# Reading a nanobody interface one swap at a time

A protein surface that mixes aromatic rings with positive charge makes two demands on a binder. The rings want close, largely nonpolar contact, while the charges want acidic or polar partners, and both kinds of group sit side by side here. A side chain that suits one neighbor may be wrong for the next.

The target is Host specificity protein A, and the chain used may be only one domain of it. The binder is a nanobody, a single antibody domain that reaches its target mainly through three loops, CDR1 to CDR3. Residues are numbered sequentially along each chain shown. Structures and outcomes alike are computed: a predictive model judged each change in binding, and nothing was measured in the lab.

Target sequence: MSKFFVEYTHRKSGDGFQSHTLYQAINYHYCKRDYAQALDVHKFIRDFDRFDYEIFDEHGNHAAYFSLTLSEDMHLGKVASYIALFVVPKYRGNKEIAKLIKWYSERFAKTFGAKYIAKVKHVSPLKRIETYKEVK

Starting nanobody: QVQLQESGGGLVQAGGSLRLSCAASGTIVSINDVGWYRQAPGKEREFVATILRSGETLYADSVKGRFTISRDNAKNTVYLQMNSLKPEDTAVYYCAVDLSLRPGTQYWGQGTQVTVSS

Modelled complex:
Amino acid sequence: MSKFFVEYTHRKSGDGFQSHTLYQAINYHYCKRDYAQALDVHKFIRDFDRFDYEIFDEHGNHAAYFSLTLSEDMHLGKVASYIALFVVPKYRGNKEIAKLIKWYSERFAKTFGAKYIAKVKHVSPLKRIETYKEVK
Amino acid sequence: QVQLQESGGGLVQAGGSLRLSCAASGTIVSINDVGWYRQAPGKEREFVATILRSGETLYADSVKGRFTISRDNAKNTVYLQMNSLKPEDTAVYYCAVDLSLRPGTQYWGQGTQVTVSS
Repeated sequence: MSKFFVEYTHRKSGDGFQSHTLYQAINYHYCKRDYAQALDVHKFIRDFDRFDYEIFDEHGNHAAYFSLTLSEDMHLGKVASYIALFVVPKYRGNKEIAKLIKWYSERFAKTFGAKYIAKVKHVSPLKRIETYKEVK
Repeated sequence: QVQLQESGGGLVQAGGSLRLSCAASGTIVSINDVGWYRQAPGKEREFVATILRSGETLYADSVKGRFTISRDNAKNTVYLQMNSLKPEDTAVYYCAVDLSLRPGTQYWGQGTQVTVSS
């Protein structure tokens, strides 16, 4: 039976990741891509007022991380948006990880009065699909 | 087993104040996120306020400036001070705890009635 722990930090606009967290993000999200572009994306992320979540396995190793911010949509009102969402490859497809991401995302949305959670799927460099899930 | 007991509800005139208490057993409030929710008849339960394990407090827009959440770690109790009460604050108020040591696990109290007369 796998046991996971969740840590989270409320970071205000301008507050960066801890240096270890930044190295983890670069290694898992951006090292297999244009490194200069990855650094620009990290600089962009730190400008959000956001909640940063880290999921750890029972040995203290990172299993996933995600960041949520609140935005306003002209049609939907308040929307909870993922700034980042990454599951460490070893844990991809793990149902407990998916359940925790969903649970904390819905808790964030309810706390900040967001009726919807936005997800972005990158189909190709020039095409992405943005979907909105209603929070019950 | 985790148990939460709310108290302090009652009937109060508009503009008045009440202080709700949520006494916890089977867990420690200071290591968890503990929040208050409310449900009026025929309406969905809505978020009111939470105190995070870090001590940071968060409030619904409808109660900001009127309600204050706090905790007393020695008594293992979380409070909701409700000032400038309005008839629209009438609801059953529930305390809930999100367990840090069992992520994704939440326990609820039985609720306490708050009635604000005009």

The target's site combines strand residues Phe5, Val6, Tyr8, His10 and Phe51 with helix residues Trp103, Tyr104, Arg107 and Phe112. In the starting model, the binder's CDR2 covers the strands. Its Leu52 lies against Tyr8 and Phe51, Arg53 and Glu56 reach polar partners, and Leu58 meets Thr111 and Phe112. CDR3 covers the helix through Asp98 and Pro103. From the framework, Asp61 forms a salt bridge with target Lys78, and Phe47 rests on Thr111.

Each round made one or two swaps in the best design so far, called the reference.

Round 1. The first swap was Q106E, near the end of CDR3. Gln106 made only glancing contact with the target's Trp103 and Arg107. Outcome of Q106E: predicted to destabilize the complex with the target, by a large margin. The starting design stayed the reference. The model no longer settled on a trustworthy arrangement, so no new contacts can be read. An acid near Arg107 might look favorable on charge alone, so the contacts do not explain this result.

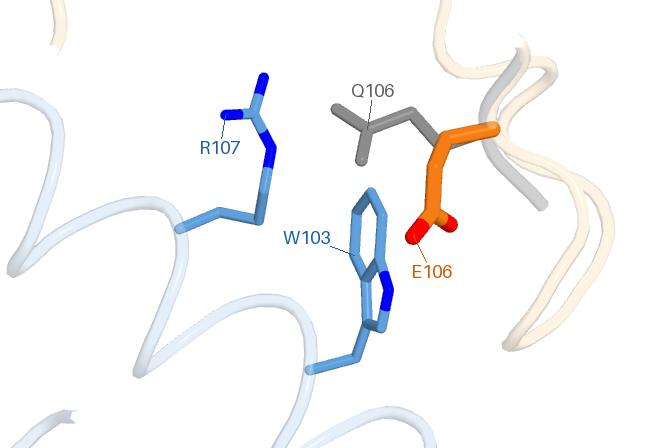
Close-up of Q106E laid onto the earlier pose, with the old side chain gray, the new one orange, and target residues Trp103 and Arg107 blue. These views use one predicted model apiece and draw its polar contacts as dashes; a bond that most other predictions lack is treated as absent in the text.

Round 2. Two CDR2 swaps came together, R53L and E56D. Arg53 hydrogen-bonded to the backbone of target Val6 and lay against Tyr8, while Glu56 hydrogen-bonded to His10 and rested on it. The predicted outcome of R53L with E56D for engagement of the target was a loss, and a large one, so the reference did not change. The binding arrangement became uncertain. Leucine cannot make arginine's hydrogen bond, and aspartate is shorter than glutamate. Either change could have hurt, and the pair does not show which did.

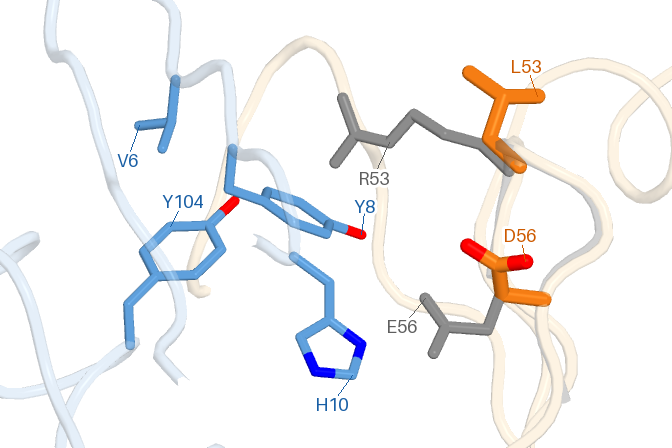
Close-up of R53L and E56D laid onto the earlier pose, with target residues Val6, Tyr8, His10 and Tyr104.

Round 3. The next swap was P103W, in CDR3. Pro103 nestled among target residues Phe5, Val6 and Tyr104. Binding strength for the P103W variant is predicted to be far lower than for the reference, which was kept. With no reliable pose, the tryptophan's own contacts are unknown. One possible reason is that tryptophan lacks proline's rigid ring, which restrains the loop's backbone.

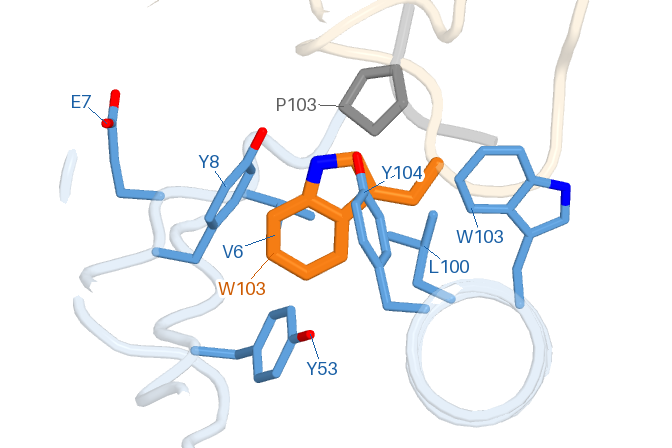
Close-up of P103W laid onto the earlier pose, with target residues including Val6, Tyr8, Trp103 and Tyr104.

Round 4. D98K reversed a charge in CDR3. Asp98 formed a salt bridge with the target's Arg107 and also lay against Trp103. Against the reference, D98K likely loses on binding, and the predicted gap is large. The reference carried on unchanged. The model could not place the variant with confidence, but a plausible reason is simple: lysine would set one positive charge near another.

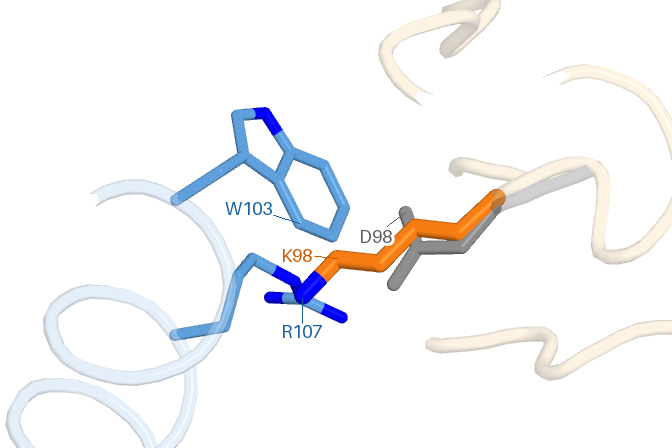
Close-up of D98K laid onto the earlier pose, with target residues Trp103 and Arg107.

Round 5. L58F was a swap at the far end of CDR2, where Leu58 rested on the target's Thr111 and Phe112. It seems from the prediction that the L58F variant binds the target more strongly than the reference, so it became the new reference. Phe58 kept its contact with Phe112 and added His10 and Phe51, though the contact with Thr111 was gone. Arg53 also lost its hydrogen bond to the backbone of Val6. The likely gain is that a larger, aromatic side chain suits a pocket lined with other rings.

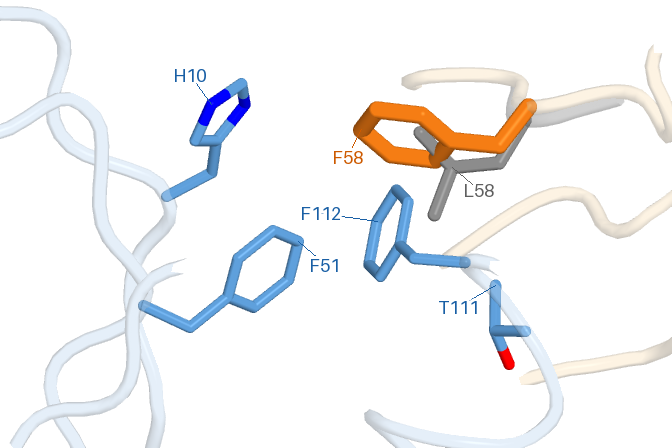
Close-up of L58F, with target residues His10, Phe51, Thr111 and Phe112.

Round 6. E56G removed a whole side chain from CDR2. Glu56 was hydrogen-bonded to target His10 and lay against it. Outcome of E56G: predicted to destabilize the complex with the target, severely. The Phe58 design remained the reference. No dependable pose emerged. Glycine has no side chain with which to replace either contact to His10, which probably accounts for much of the loss.

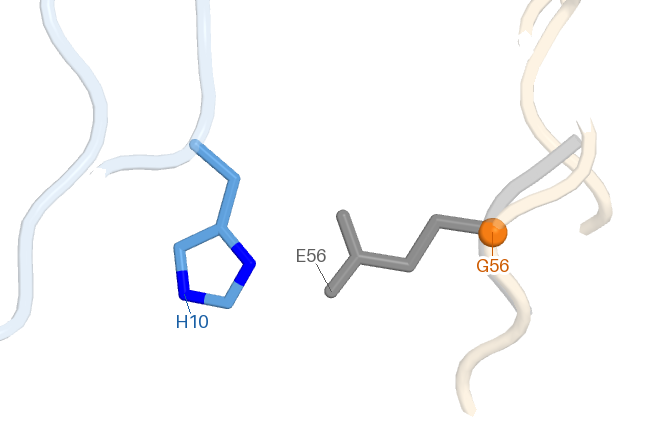
Close-up of E56G laid onto the earlier pose, with target residue His10.

Round 7. L52F put another aromatic ring into CDR2. In the current reference, Leu52 rested on the target's Phe51. The predicted outcome of L52F for engagement of the target was a loss, clear but not drastic, and the reference stayed in place. Phe52 kept the contact with Phe51 and added one with Tyr8. More ring contact did not bring a better prediction, and the contacts do not say why. Phenylalanine's extra bulk may have carried a cost elsewhere.

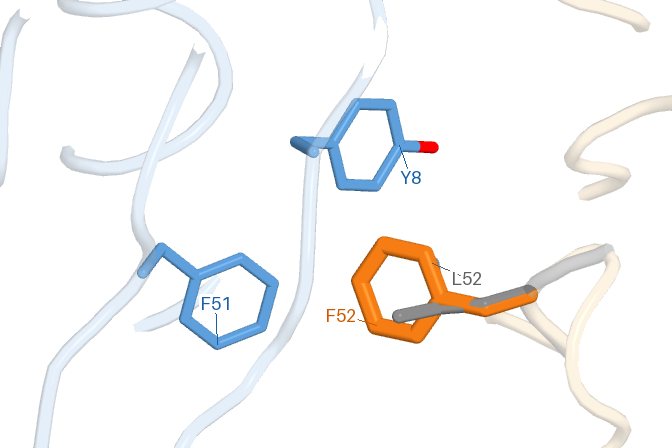
Close-up of L52F, with target residues Tyr8 and Phe51.

Round 8. P103I returned to the CDR3 proline, which still touched target residues Phe5, Val6 and Tyr104. Binding strength for the P103I variant is predicted to be much lower than for the reference, which therefore stood. The modelled pose was again too uncertain to interpret. Isoleucine is nonpolar and far smaller than tryptophan, so excess size alone does not explain both results at this position. What the two replacements share is the loss of proline's rigid ring.

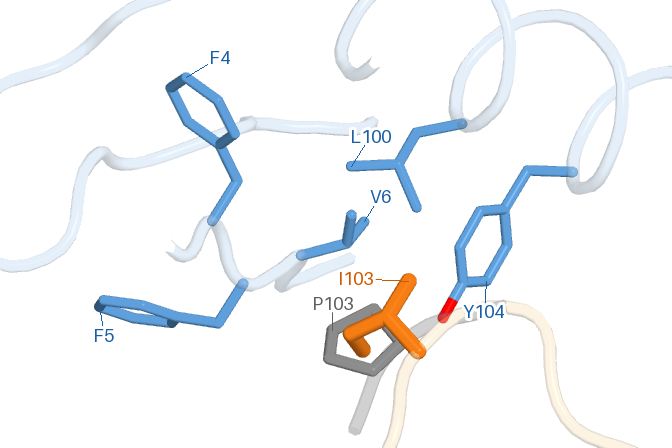
Close-up of P103I, with target residues Phe4, Phe5, Val6, Leu100 and Tyr104.

Round 9. D98N kept nearly the size of Asp98 but removed its charge. The aspartate still held its salt bridge with target Arg107 and its contact with Trp103. Against the reference, D98N likely loses on binding, again by a wide predicted margin, and it was not carried forward. No firm pose was available. Because asparagine is so close in shape, the missing negative charge opposite Arg107 is the likeliest reason.

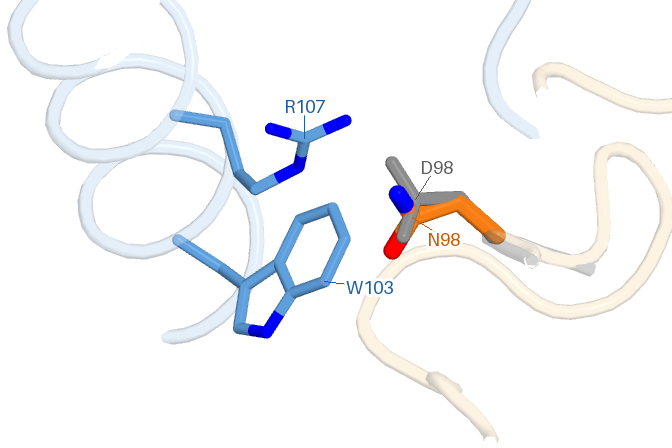
Close-up of D98N laid onto the earlier pose, with target residues Trp103 and Arg107.

Round 10. D98L and P103I were made together in CDR3. Asp98 paired with target Arg107 and touched Trp103, while Pro103 met Phe5, Val6 and Tyr104. It seems from the prediction that the D98L and P103I variant binds the target far less strongly than the reference, which was retained. The model gave no arrangement worth interpreting. Leucine cannot form a salt bridge, and P103I had already fared badly alone, but this pair cannot divide the loss between them.

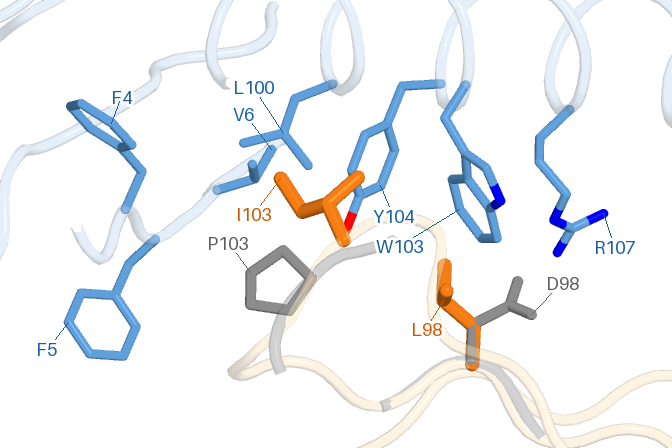
Close-up of P103I and D98L laid onto the earlier pose, with target residues including Phe5, Val6, Trp103, Tyr104 and Arg107.

Round 11. Y59E in CDR2 and L99D in CDR3 were also made together. Neither Tyr59 nor Leu99 had a lasting contact with the target. Outcome of Y59E with L99D: predicted to stabilize the complex with the target. Both swaps entered the new reference alongside Phe58. Glu59 and Asp99 made no steady contact either, so the interface does not explain the gain, and the credit cannot be assigned to one swap or the other.

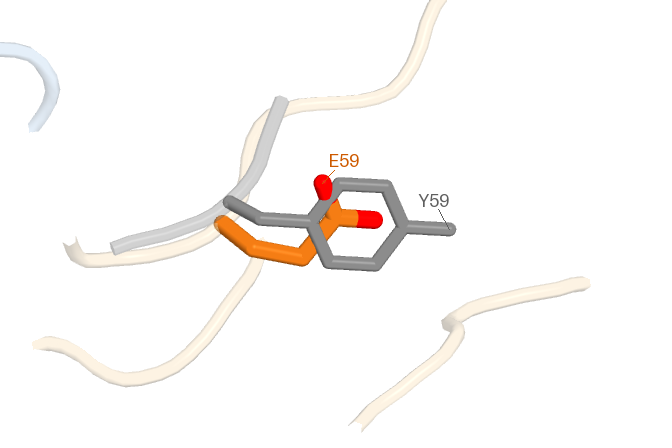
Close-up of the Y59E site, where no target residue is close enough to be drawn.

Round 12. S100L placed a larger, nonpolar side chain in CDR3. Ser100 had only grazed the target's Phe5. The predicted outcome of S100L for engagement of the target was a loss, of moderate weight, and the reference was unchanged. Leu100 now lay against Tyr8. Nearby, Arg53 gave up its own contact with Tyr8 and formed a salt bridge with Glu7 instead. The leucine may have displaced the arginine from Tyr8, a trade that did not pay off in the prediction.

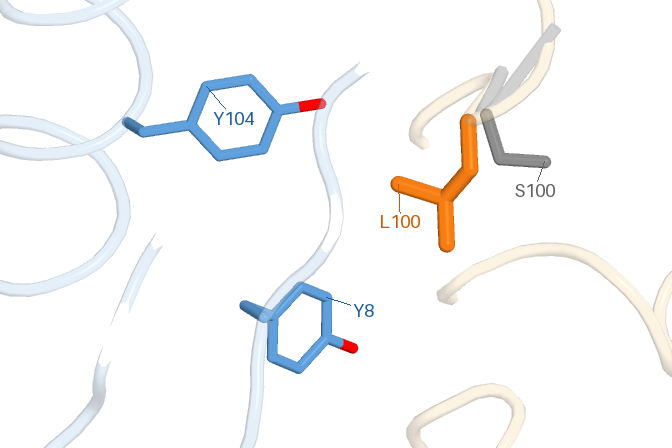
Close-up of S100L, with target residues Tyr8 and Tyr104.

Round 13. D98G took away the Asp98 side chain altogether, and with it the partner of target Arg107 and the neighbor of Trp103. Binding strength for the D98G variant is predicted to be far lower than for the reference, which remained in use. The complex could not be modelled with confidence. Like the other replacements tried here, glycine lacks the negative charge that Arg107 appears to need.

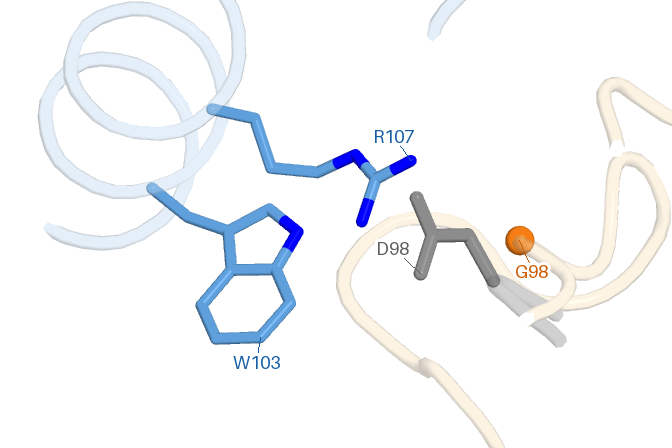
Close-up of D98G, with target residues Trp103 and Arg107.

Round 14. R53I tested the CDR2 arginine by itself. In the current reference, Arg53 lay against the target's Tyr8. Against the reference, R53I likely loses on binding, by a clear but not extreme predicted margin, so Arg53 stayed. Ile53 held no steady contact with the target. The shorter, uncharged side chain probably could not replace what the long arginine had offered beside Tyr8.

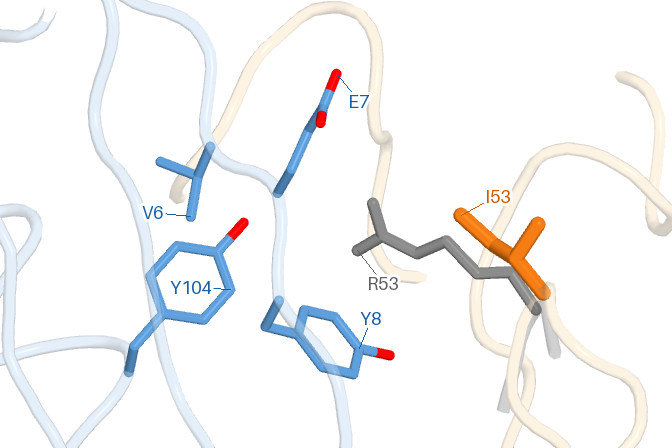
Close-up of R53I, with target residues Val6, Glu7, Tyr8 and Tyr104.

Round 15. Q106R revisited the end of CDR3, where Gln106 still only brushed the target's Trp103 and Arg107. It seems from the prediction that the Q106R variant binds the target more strongly than the reference, and it became the new reference. Arg106 settled against Trp103. Elsewhere, the binder's Asp33 gained a salt bridge and close contact with Arg107, while Tyr37 lost its hydrogen bond to that same arginine. A long, positively charged side chain can pair well with an aromatic ring, which may be part of the gain.

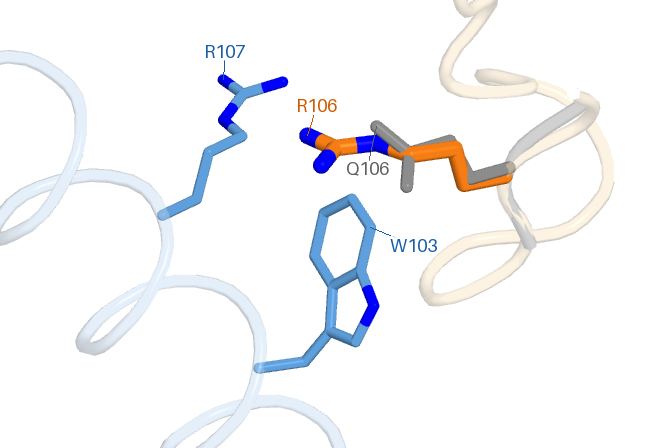
Close-up of Q106R, with target residues Trp103 and Arg107.

Round 16. T50S and E56D were combined in CDR2. Thr50 only skimmed target Thr111, whereas Glu56 both hydrogen-bonded to His10 and rested on it. Outcome of T50S with E56D: predicted to destabilize the complex with the target, by a large margin. The reference held. The pose was lost once more. The shorter acid may not serve His10 as well as glutamate does, but T50S came along with it, so the cause remains open.

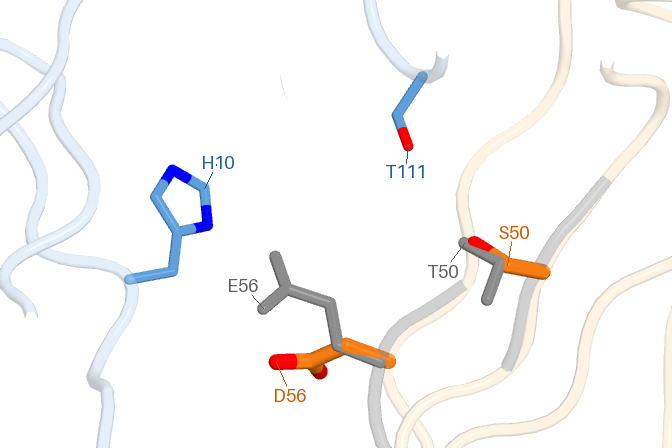
Close-up of E56D and T50S laid onto the earlier pose, with target residues His10 and Thr111.

Round 17. R53F offered an aromatic ring in place of Arg53, which rested on the target's Tyr8. The predicted outcome of R53F for engagement of the target was a loss, plain rather than large, and the reference was kept. Phe53 still lay against Tyr8, but Asp33 lost its close contact with Arg107. Contact with Tyr8 is therefore not enough by itself. Phenylalanine, like isoleucine, lacks arginine's positive charge, which may matter here.

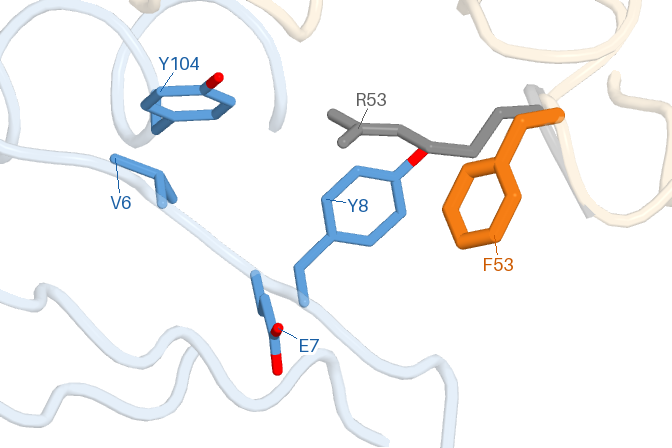
Close-up of R53F, with target residues Val6, Glu7, Tyr8 and Tyr104.

The best design overall is the one from round 15, carrying L58F, Y59E, L99D and Q106R. It is predicted to bind far better than the starting nanobody, and its modelled interface is confident.

Final nanobody: QVQLQESGGGLVQAGGSLRLSCAASGTIVSINDVGWYRQAPGKEREFVATILRSGETFEADSVKGRFTISRDNAKNTVYLQMNSLKPEDTAVYYCAVDDSLRPGTRYWGQGTQVTVSS

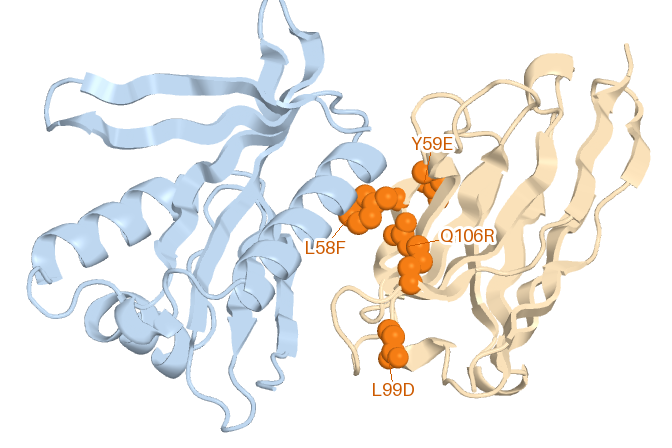
The whole final complex, with the target pale blue, the binder pale orange, and the side chains that differ from the start shown as orange spheres.

What does this target want from a binder? At position 98, the predictions favor aspartate, facing Arg107 and Trp103. Lysine, asparagine and glycine each failed badly there, and leucine did so alongside a second swap. Keep the negative charge. In the final model, Asp33 adds a second acid against Arg107, though that position was never varied.

Position 56 favors glutamate, which meets His10. Removing the side chain was costly. Shortening it to aspartate also coincided with large losses, but always with another swap present, so that warning is less certain.

Position 103 favors proline, which rests on Phe5 and Val6 in the final model. Both a large aromatic and a branched nonpolar replacement fared far worse. Position 58 rewards phenylalanine, set among His10, Phe51 and Phe112. That preference does not extend to every CDR2 position: leucine remained better at 52, and arginine at 53, where neither isoleucine nor phenylalanine matched it.

At position 106, a long positive side chain against Trp103 is favored, and glutamate is best avoided. At position 100, small serine was preferred to leucine. The acids at 59 and 99 helped as a pair, for reasons the contacts do not reveal. Phe47 on Thr111 and Asp61 with Lys78 persist in the final model, but neither was tested, so keeping them is a cautious choice rather than a demonstrated need.